Designing an antibody Fv against a bacterial DUF3800 domain-containing protein

The target is a bacterial DUF3800 domain-containing protein, with this sequence: MLYLYLDESGDLGFDFVNKKPSNFFTVTILALMGSAANRSLINSVKNTIKRKLNKKSDMMELKGSKTSLGVLKYFYSQCKGIEFDIYSLTLNKKRLYAHLTKDKERVYNYVVRLAMDKIPLEAAHSRIYLVVDKSKARPEIAEFNSYIMRELKGRIDPKIPVDIYHYLSHESLGLQAVDIFCWGIFRKYEKRDMEWFNVFWKEKVRYDSVYLP

The starting Fv, numbered sequentially along each of VH and VL, is: VH: DVQLQESGPSLVKPSQTLSLTCSVTGDTSSYYEWSWIRKFPGNRLEYMGFVYLSVFAKYNPSLKSRISITRDTSKNQYYLDLNSVTTEDTATYYCANDYLDYWGQGTLVTVSA VL: DIVLTQSPATLSVTPGNSVSLSCRASQSVGTKIHWYQQKSHESPRLLIKYRSFLESGIPSRFSGSGSGTDFTLSINSVETEDFGMYFCQQSDSLLATFGGGTKLEIK

This is the structural model for those sequences.
């Protein structure tokens, strides 16, 4: 069974004149093979929450934007022995036309497709689970699922089932795992800050690129 | 299923702009990229580029600033503009979908003085 | 740019015989090689996607194989309707590229 956890960092705002949107938009996919690896990743998130975030509020969640480099280092120490790979694509938003508000969900879907294009799905021989951070209304979820399913089914043995789930981050510890990695990659592009990226990239990042450089 | 049809002039003079339209009918809800491809005399295929919705386009570097691919969402049409044509731009021009599994019938464009 | 080199440029065959058409990529494209047939006065027709997946409605005498940079389209027991041009295409980059083609003609 192949588990794919998908998260994003940055925003899809394009009004650079009147607002302060991010310059980049990063999509990150964490890929794991097998239920044992997935269970180990989930346990690594639980251990990190318990040991490093302490029970100080009702927010018991691992989030890159709300945590420290020290927490990332601890989390990675818990999961670095697990077999997983990270695939990331970052959109340079300043290369797009302004006023893309009607199409920003489709821009999201395209960046996800480009990131998924680099995952070696053609070698898959078991069920694929894709877990996505829920940020879309129901019609947009249907369009995302149809678009991404067409990409996945075009590349794999048609007998392999594919499931797509949309969860809030507090509903999936796997989404919390990909969130902190996605934040580390986003910081490299948006803040030119390599400290977070350097913790995990050598062993875990299989693809990291900019679209529209 | 989708159906694509190219339309435009069959004869263009050197230094002018070649302008073609791709009209798309059928269920387009699953297709967000539309491509232009040309076949030269001698059977060589060249991928010219694509447009993704009305958001961005990407072009073959060999065509650089001469090419523009655009979309009119209200008409379900996609356009090719190729500036400063020469006789070397004589080809059959095709539009196609994102996976290149649906193609128009092609239109022959001759560039001659 | 990813360059695709097809060989031979022309292949003459007697119907009933089997043939293999070669496509070599200038760099690894994984399995992102697709094969097209184009007959006179027709648009290209997709035969095989992602190296080895036969497109719906294409006869089973067509098959694709290969690895790394070397890919092969095989036609078992060529039929008269199979004569025409054959192209490979890569989709590993956002901008597709095509091979130069192989003309399959009757001997």
């Amino acid at each position: 069974m192949l588990y794919l956890y998908l998260d994003e960092s940055g925003d899809l705002g394009f009004d650079f004149v009147n607002k302060k949107p991010s310059n980049f938009f990063t999509v990150t996919i964490l890929a794991l093979m097998g239920s044992a690896a997935n269970r180990s990743l989930i346990n690594s998130v639980k251990n990190t929450i318990k040991r490093k975030l302490n029970k100080k509020s009702d927010m018991m969640e691992l989030k890159g934007s709300k945590t420290s480099l020290g927490v990332l280092k601890y989390f990675y120490s818990q999961c670095k022995g697990i077999e997983f790979d990270i695939y990331s694509l970052t959109l340079n938003k300043k290369r797009l036309y302004a006023h893309l508000t009607k199409d920003k969900e489709r821009v999201y879907n395209y960046v996800v497709r480009l990131a998924m294009d680099k995952i070696p799905l053609e070698a898959a021989h078991s069920r694929i689970y894709l877990v996505v951070d829920k940020s879309k209304a129901r019609p947009e979820i249907a369009e995302f699922n149809s678009y991404i399913m067409r990409e996945l089914k075009g590349r794999i043995d048609p007998k392999i089932p594919v499931d797509i789930y949309h969860y809030l981050s507090h509903e999936s510890l796997g989404l919390q795992a990909v969130d902190i990695f996605c934040w580390g990659i986003f910081r490299k592009y948006e803040k030119r800050d390599m400290e977070w990226f350097n913790v995990f990239w050598k062993e875990k990042v299989r693809y990291d690129s900019v679209y529209l450089p | 299923d989708v159906q694509l049809q190219e339309s435009g002039p069959s004869l263009v003079k050197p230094s002018q702009t070649l302008s073609l339209t791709c009209s798309v009918t059928g269920d387009t809800s699953s297709y967000y990229e539309w491509s232009w491809i040309r076949k030269f005399p001698g059977n060589r295929l060249e991928y010219m580029g694509f447009v993704y919705l009305s958001v961005f386009a990407k072009y073959n570097p060999s065509l650089k600033s001469r090419i523009s691919i655009t979309r009119d969402t209200s008409k379900n049409q996609y356009y090719l503009d190729l500036n400063s044509v020469t006789t070397e731009d004589t080809a059959t021009y095709y539009c196609a979908n994102d996976y290149l599994d649906y193609w128009g019938q092609g239109t022959l464009v001759t560039v001659s003085a | 740019d990813i360059v695709l080199t097809q060989s031979p440029a022309t292949l003459s065959v007697t119907p009933g015989n089997s043939v293999s058409l070669s496509c070599r990529a200038s760099q690894s494209v994984g399995t992102k090689i697709h094969w097209y047939q184009q007959k006179s006065h027709e648009s290209p027709r997709l035969l095989i996607k992602y190296r080895s997946f036969l497109e719906s409605g294409i006869p089973s005498r067509f098959s694709g194989s290969g690895s790394g940079t070397d890919f092969t389209l095989s036609i078992n027991s060529v039929e008269t309707e199979d004569f025409g041009m054959y192209f490979c295409q890569q989709s590993d980059s956002l901008l597709a590229t095509f091979g130069g083609g192989t003309k399959l003609e009757i001997k």

All structures and binding outcomes here come from computational prediction, not from measurement.

Design 1. Mutations VL Y50K and VL F53M send predicted affinity sharply down. In the parent sequence, VL Tyr50 rests against the target's Gly154 and Arg155, and VL Phe53 against its Ile156 and Asp157 (residues without VH or VL belong to the target). The variant cannot be placed reliably. Losing two aromatic surfaces and bringing a lysine near Arg155 may both cost something, but the effects cannot be separated.

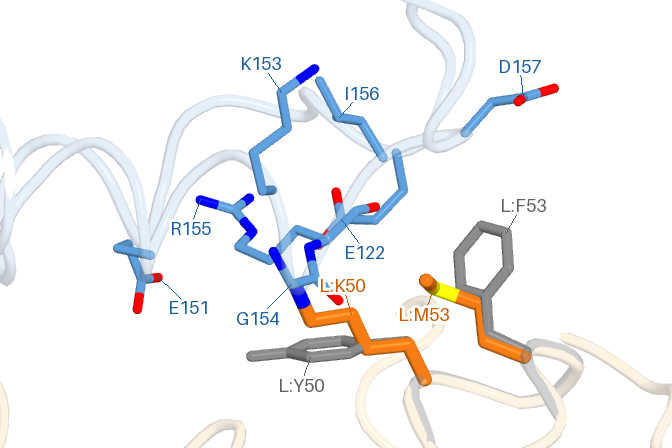
VL Y50K and F53M are overlaid on the parent pose near Gly154, Arg155, Ile156 and Asp157, with old side chains gray, new ones orange and target residues blue. The close-ups each come from a single predicted structure, whose polar contacts are dashed; only those that persist from model to model count as bonds in the text.

Design 2. Once VL K32Y is introduced, the modelled interaction weakens greatly. VL Lys32, in CDR-L1, forms a salt bridge with Asp117 and a hydrogen bond to its backbone. The tyrosine variant has no dependable pose. The lysine's reach and charge seem to be worth more than any repulsion from nearby Lys118 and Arg155.

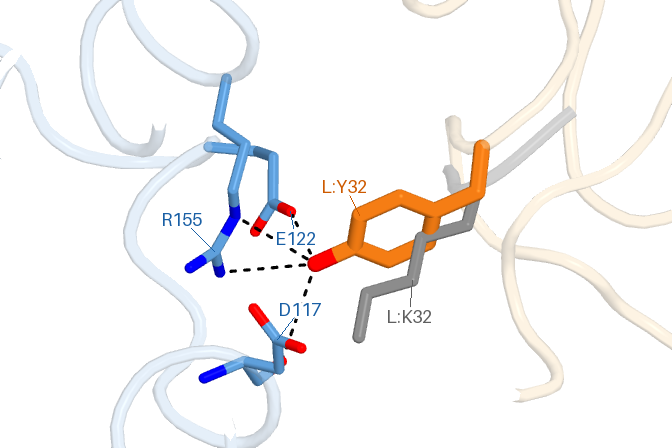
VL K32Y is shown with Asp117, Glu122 and Arg155.

Design 3. With VH V55S and VL Y50W included, the binder is expected to fall far short of the parent sequence. VH Val55 touches a hydrophobic patch of Leu96, Leu100 and Val107, which a small polar serine should cover poorly. Tryptophan keeps a ring at VL 50 but may be too bulky beside Gly154. No clear pose emerges, and either mutation could be responsible.

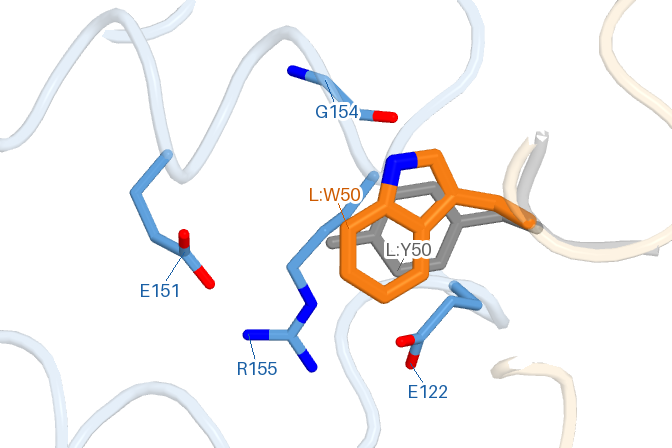
VL Y50W is overlaid on the parent pose near Glu151, Gly154 and Arg155.

Design 4. Following VH L53R, predicted binding is greatly reduced. VH Leu53, in CDR-H2, lies against Asp103 and Arg106. An arginine could in principle pair with Asp103, but it also brings positive charge toward Arg106. Repulsion is a plausible explanation, though the pose is too uncertain to confirm it.

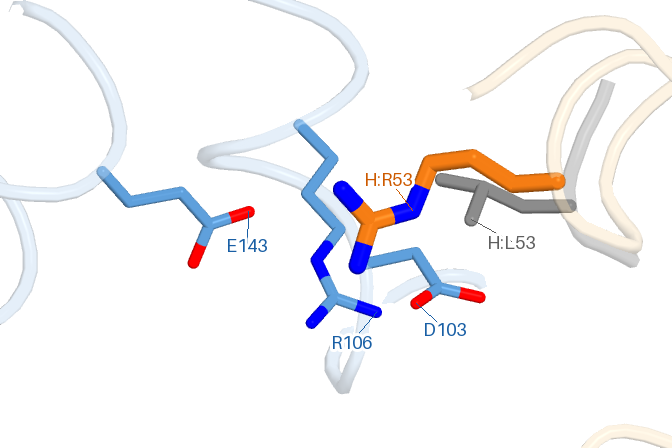
VH L53R is overlaid on the parent pose near Asp103, Arg106 and Glu143.

Design 5. Relative to the parent sequence, VH L53Y strengthens the predicted association. The tyrosine gives up Asp103 but stays against Arg106, where an aromatic face may suit the positive side chain. Neighbors shift too: VH Tyr52 gains Tyr147, VH Tyr32 trades Glu143 for Arg150, and VH Tyr31 leaves Arg150. The benefit may therefore be spread across both loops. This design becomes the parent sequence.

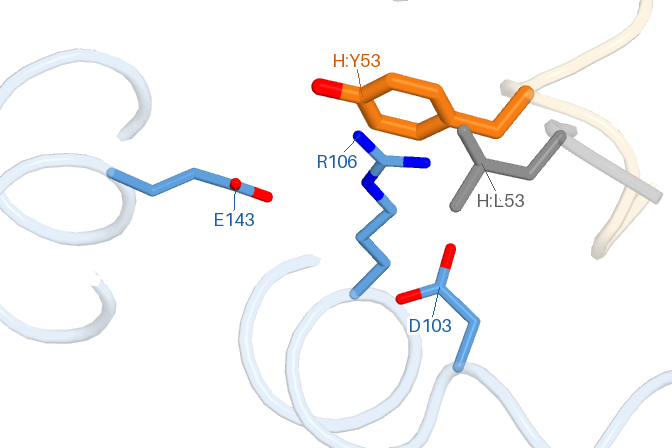
VH L53Y is shown with Asp103, Arg106 and Glu143.

Design 6. Mutations VH E33W and VH Y52K bring a steep drop in computed affinity. VH Glu33 forms a salt bridge with Arg113, while VH Tyr52 hydrogen-bonds to the Arg106 backbone and nestles among Arg106, Tyr110 and Tyr147. The variant finds no convincing pose. Removing an acid and adding a base beside two arginines is a likely mismatch, although neither change is tested alone.

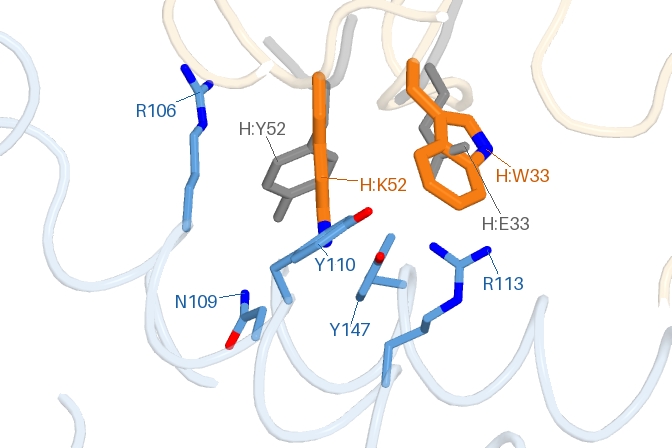
VH E33W and Y52K are overlaid on the parent pose near Arg106, Tyr110, Arg113 and Tyr147.

Design 7. Once VH Y32L is introduced, the predicted interaction stays about the same. Leucine keeps the tyrosine's contact with Tyr147 but loses Arg150 and a hydrogen bond to Ser146. Meanwhile VH Tyr31 returns to Arg150, VH Tyr53 hydrogen-bonds to Arg106, and VH Val55 reaches Val107. These gains may offset the losses. The parent sequence is kept.

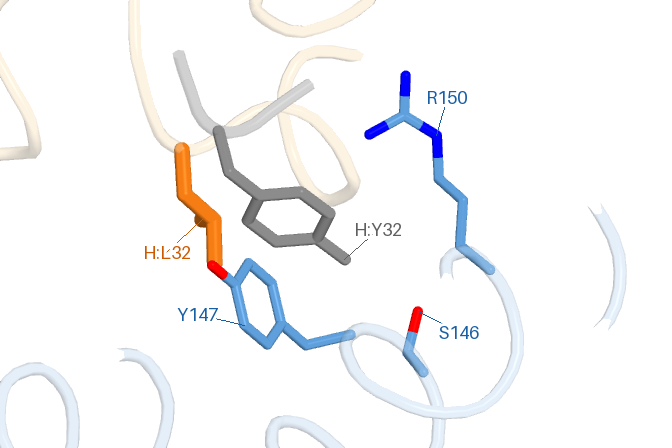
VH Y32L is shown with Ser146, Tyr147 and Arg150.

Design 8. As long as VH F56V is included, the binder is predicted to underperform the parent sequence badly. VH Phe56 spans Leu96, Val107, Tyr110 and Tyr211, whereas valine reaches only the two tyrosines. VL Leu94 also loses Leu114, and a renewed contact between VH Tyr31 and Arg150 does not compensate. Hydrophobic character alone seems insufficient here: the side chain must be large enough to fill the site.

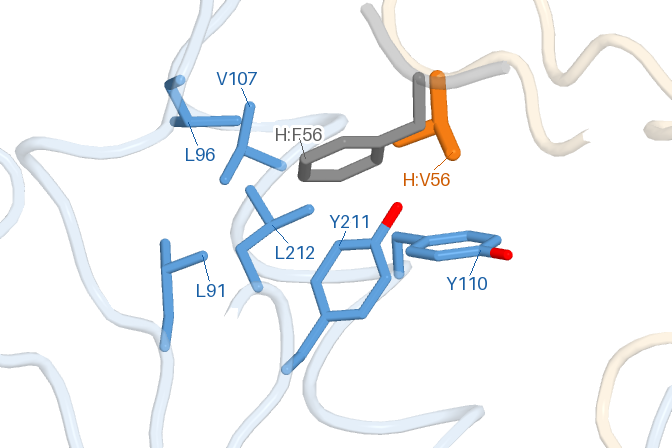
VH F56V is shown with Leu96, Val107, Tyr110 and Tyr211.

Design 9. Following VH V55I and VL D92E, modelled binding is enhanced. In the current parent sequence, VH Val55 touches only Asp103, and isoleucine extends this to Leu100, Arg106 and Val107. VL Asp92 now only grazes Lys118, and the longer glutamate makes a salt bridge with it. Each mutation adds one carbon while preserving chemistry, so better reach is a reasonable explanation, but the credit cannot be divided. Both are carried forward.

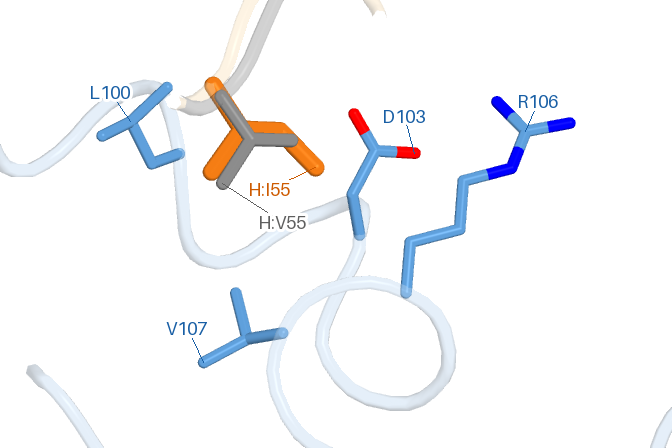
VH V55I is shown with Leu100, Asp103, Arg106 and Val107.

Design 10. Relative to the parent sequence, VH E33D with VH I55L greatly weakens the computed association, leaving no trustworthy pose. Aspartate may be too short to maintain the bridge to Arg113. Leucine branches differently from isoleucine and may fit less well against Leu100 and Val107. Whichever matters more, conservative substitutions are not automatically harmless.

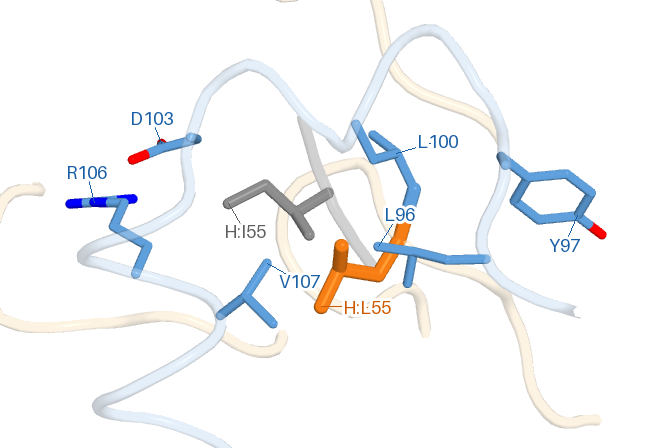
VH I55L is shown with Leu100, Asp103, Arg106 and Val107.

Design 11. Mutation VH S30N leaves predicted affinity essentially flat. Asparagine keeps the backbone hydrogen bond that VH Ser30 makes to Arg150 and adds a hydrogen bond to Ser146. A new polar contact often just replaces one with water, which may be why it brings no clear gain. The serine stays.

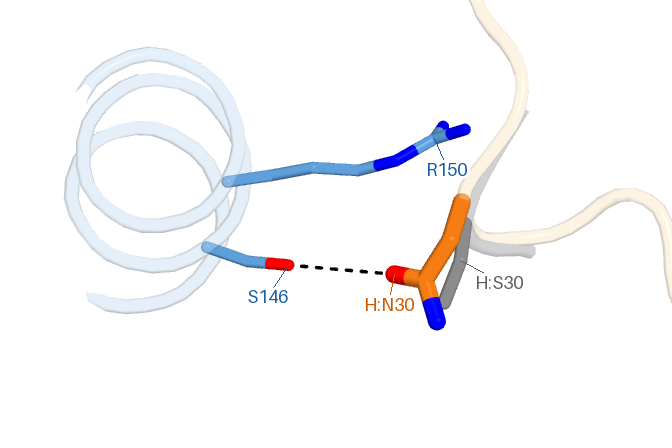
VH S30N is shown with Ser146 and Arg150.

Design 12. Once VH Y52H and VL L94F are introduced, the predicted interaction weakens severely, and the pose is unresolved. Histidine is shorter than tyrosine and may not reach the Arg106 backbone while also covering Tyr110 and Tyr147. Phenylalanine may crowd Tyr211, which VL Leu94 already touches. The pair does not reveal which change does the damage.

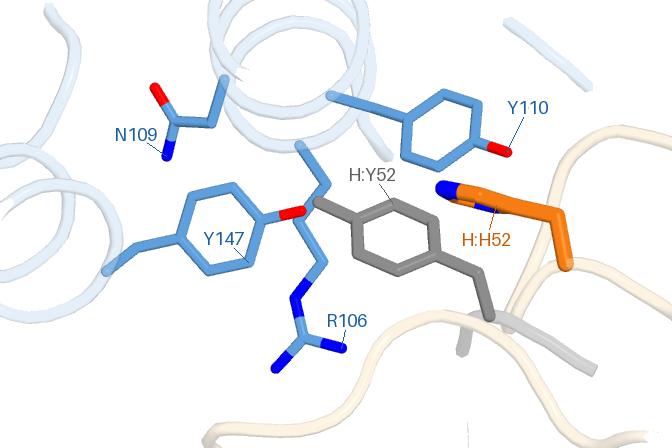
VH Y52H is shown with Arg106, Asn109, Tyr110 and Tyr147.

Design 13. With VH Y31A included, the binder is expected to outbind the parent sequence. The tyrosine leans on Arg150, whereas alanine hardly reaches it, and VH Ile55 loses Leu100 as well. The contacts do not explain this gain, but they suggest that the ring at VH 31 is dispensable. The alanine joins the parent sequence.

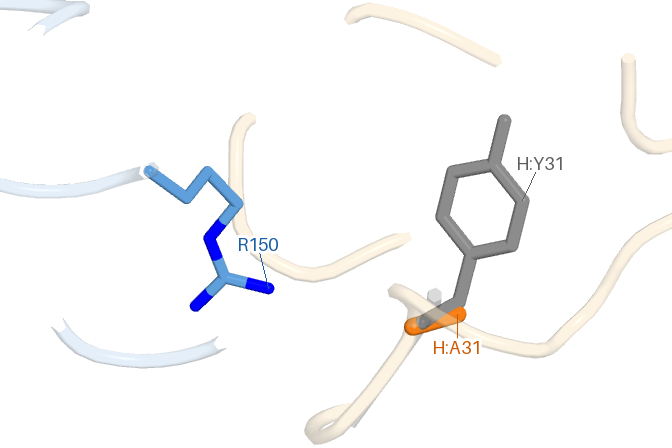
VH Y31A is shown with Arg150.

Design 14. Following VH Y52R and VH F56L, computed binding is drastically reduced, with no reliable placement. VH Phe56 by now contacts Leu91, Leu96, Val107, Tyr110, Tyr211 and Leu212, a surface leucine probably cannot cover. Arginine at VH 52 replaces a well-packed ring with positive charge near Arg106. The result agrees with designs 6 and 8 without isolating either mutation.

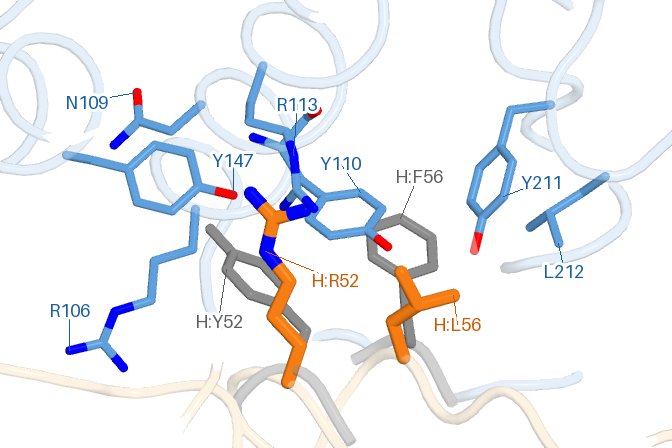
VH Y52R and F56L are overlaid on the parent pose near Arg106, Tyr110, Tyr147, Tyr211 and Leu212.

Design 15. Relative to the parent sequence, VH Y99K with VL F53R strengthens the modelled association. In CDR-H3, lysine still lies along Arg150 but exchanges the tyrosine's hydrogen bonds to Arg150 and Glu151 for a salt bridge with Glu151. In CDR-L2, phenylalanine covers the stretch from Arg155 to Pro158, while arginine packs against Ile156 and hydrogen-bonds to the backbones of Arg155 and Ile156. Positive charge probably works here because each side chain finds a partner. Both mutations are retained, their separate contributions unknown.

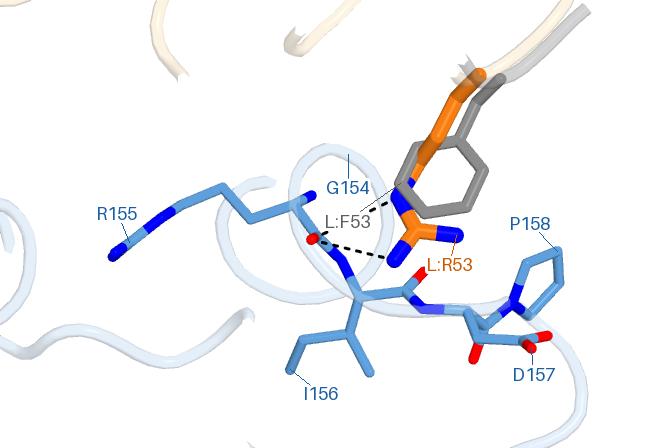
VL F53R is shown with Arg155, Ile156, Asp157 and Pro158.

Design 16. Mutation VH S30N, on the updated parent sequence, holds predicted affinity roughly level. Serine and asparagine both rest against Arg150, and asparagine again adds a hydrogen bond to Ser146. As in design 11, that bond appears to be worth little, and the parent sequence stands.

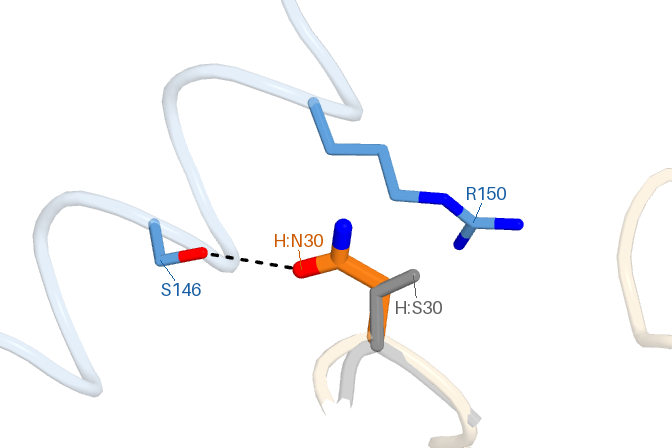
VH S30N is shown in the updated Fv with Ser146 and Arg150.

The best overall is design 15, which carries VH Y31A, L53Y, V55I and Y99K together with VL F53R and D92E. It is predicted to bind far better than the starting Fv, through a confidently modelled interface.

Its sequence is: VH: DVQLQESGPSLVKPSQTLSLTCSVTGDTSSAYEWSWIRKFPGNRLEYMGFVYYSIFAKYNPSLKSRISITRDTSKNQYYLDLNSVTTEDTATYYCANDKLDYWGQGTLVTVSA VL: DIVLTQSPATLSVTPGNSVSLSCRASQSVGTKIHWYQQKSHESPRLLIKYRSRLESGIPSRFSGSGSGTDFTLSINSVETEDFGMYFCQQSESLLATFGGGTKLEIK

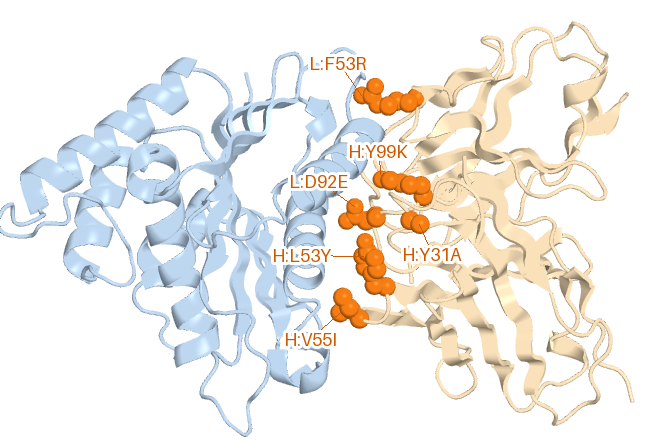
The final complex shows the target in pale blue and the binder in pale orange, with side chains that differ from the start as orange spheres.

The predictions favor an aromatic and hydrophobic core in CDR-H2. A large ring at VH 56 fills the site around Leu96, Val107, Tyr110 and Tyr211, isoleucine at VH 55 meets Val107, and tyrosines at VH 52 and 53 lie against Arg106. VL Tyr50 covers Gly154 and Arg155, and VL Leu94 touches Tyr211.

Around this core, they favor charged side chains long enough to reach a partner: VH Glu33 to Arg113, VL Glu92 to Lys118, VH Lys99 to Glu151, VL Lys32 to Asp117 (only its backbone in the final model), and VL Arg53 to the backbone of Arg155 and Ile156. VH Asp98 pairs with Arg150 but is never varied. VH 30 and 32 tolerate the substitutions tried, and VH 31 does better with alanine than tyrosine.

The clearest changes to avoid are shrinking VH 56 to valine, placing arginine at VH 53 and replacing VL Lys32 with tyrosine. The predictions also discourage changing VH Glu33, VH Tyr52 or VL Tyr50, although that evidence comes only from paired mutations.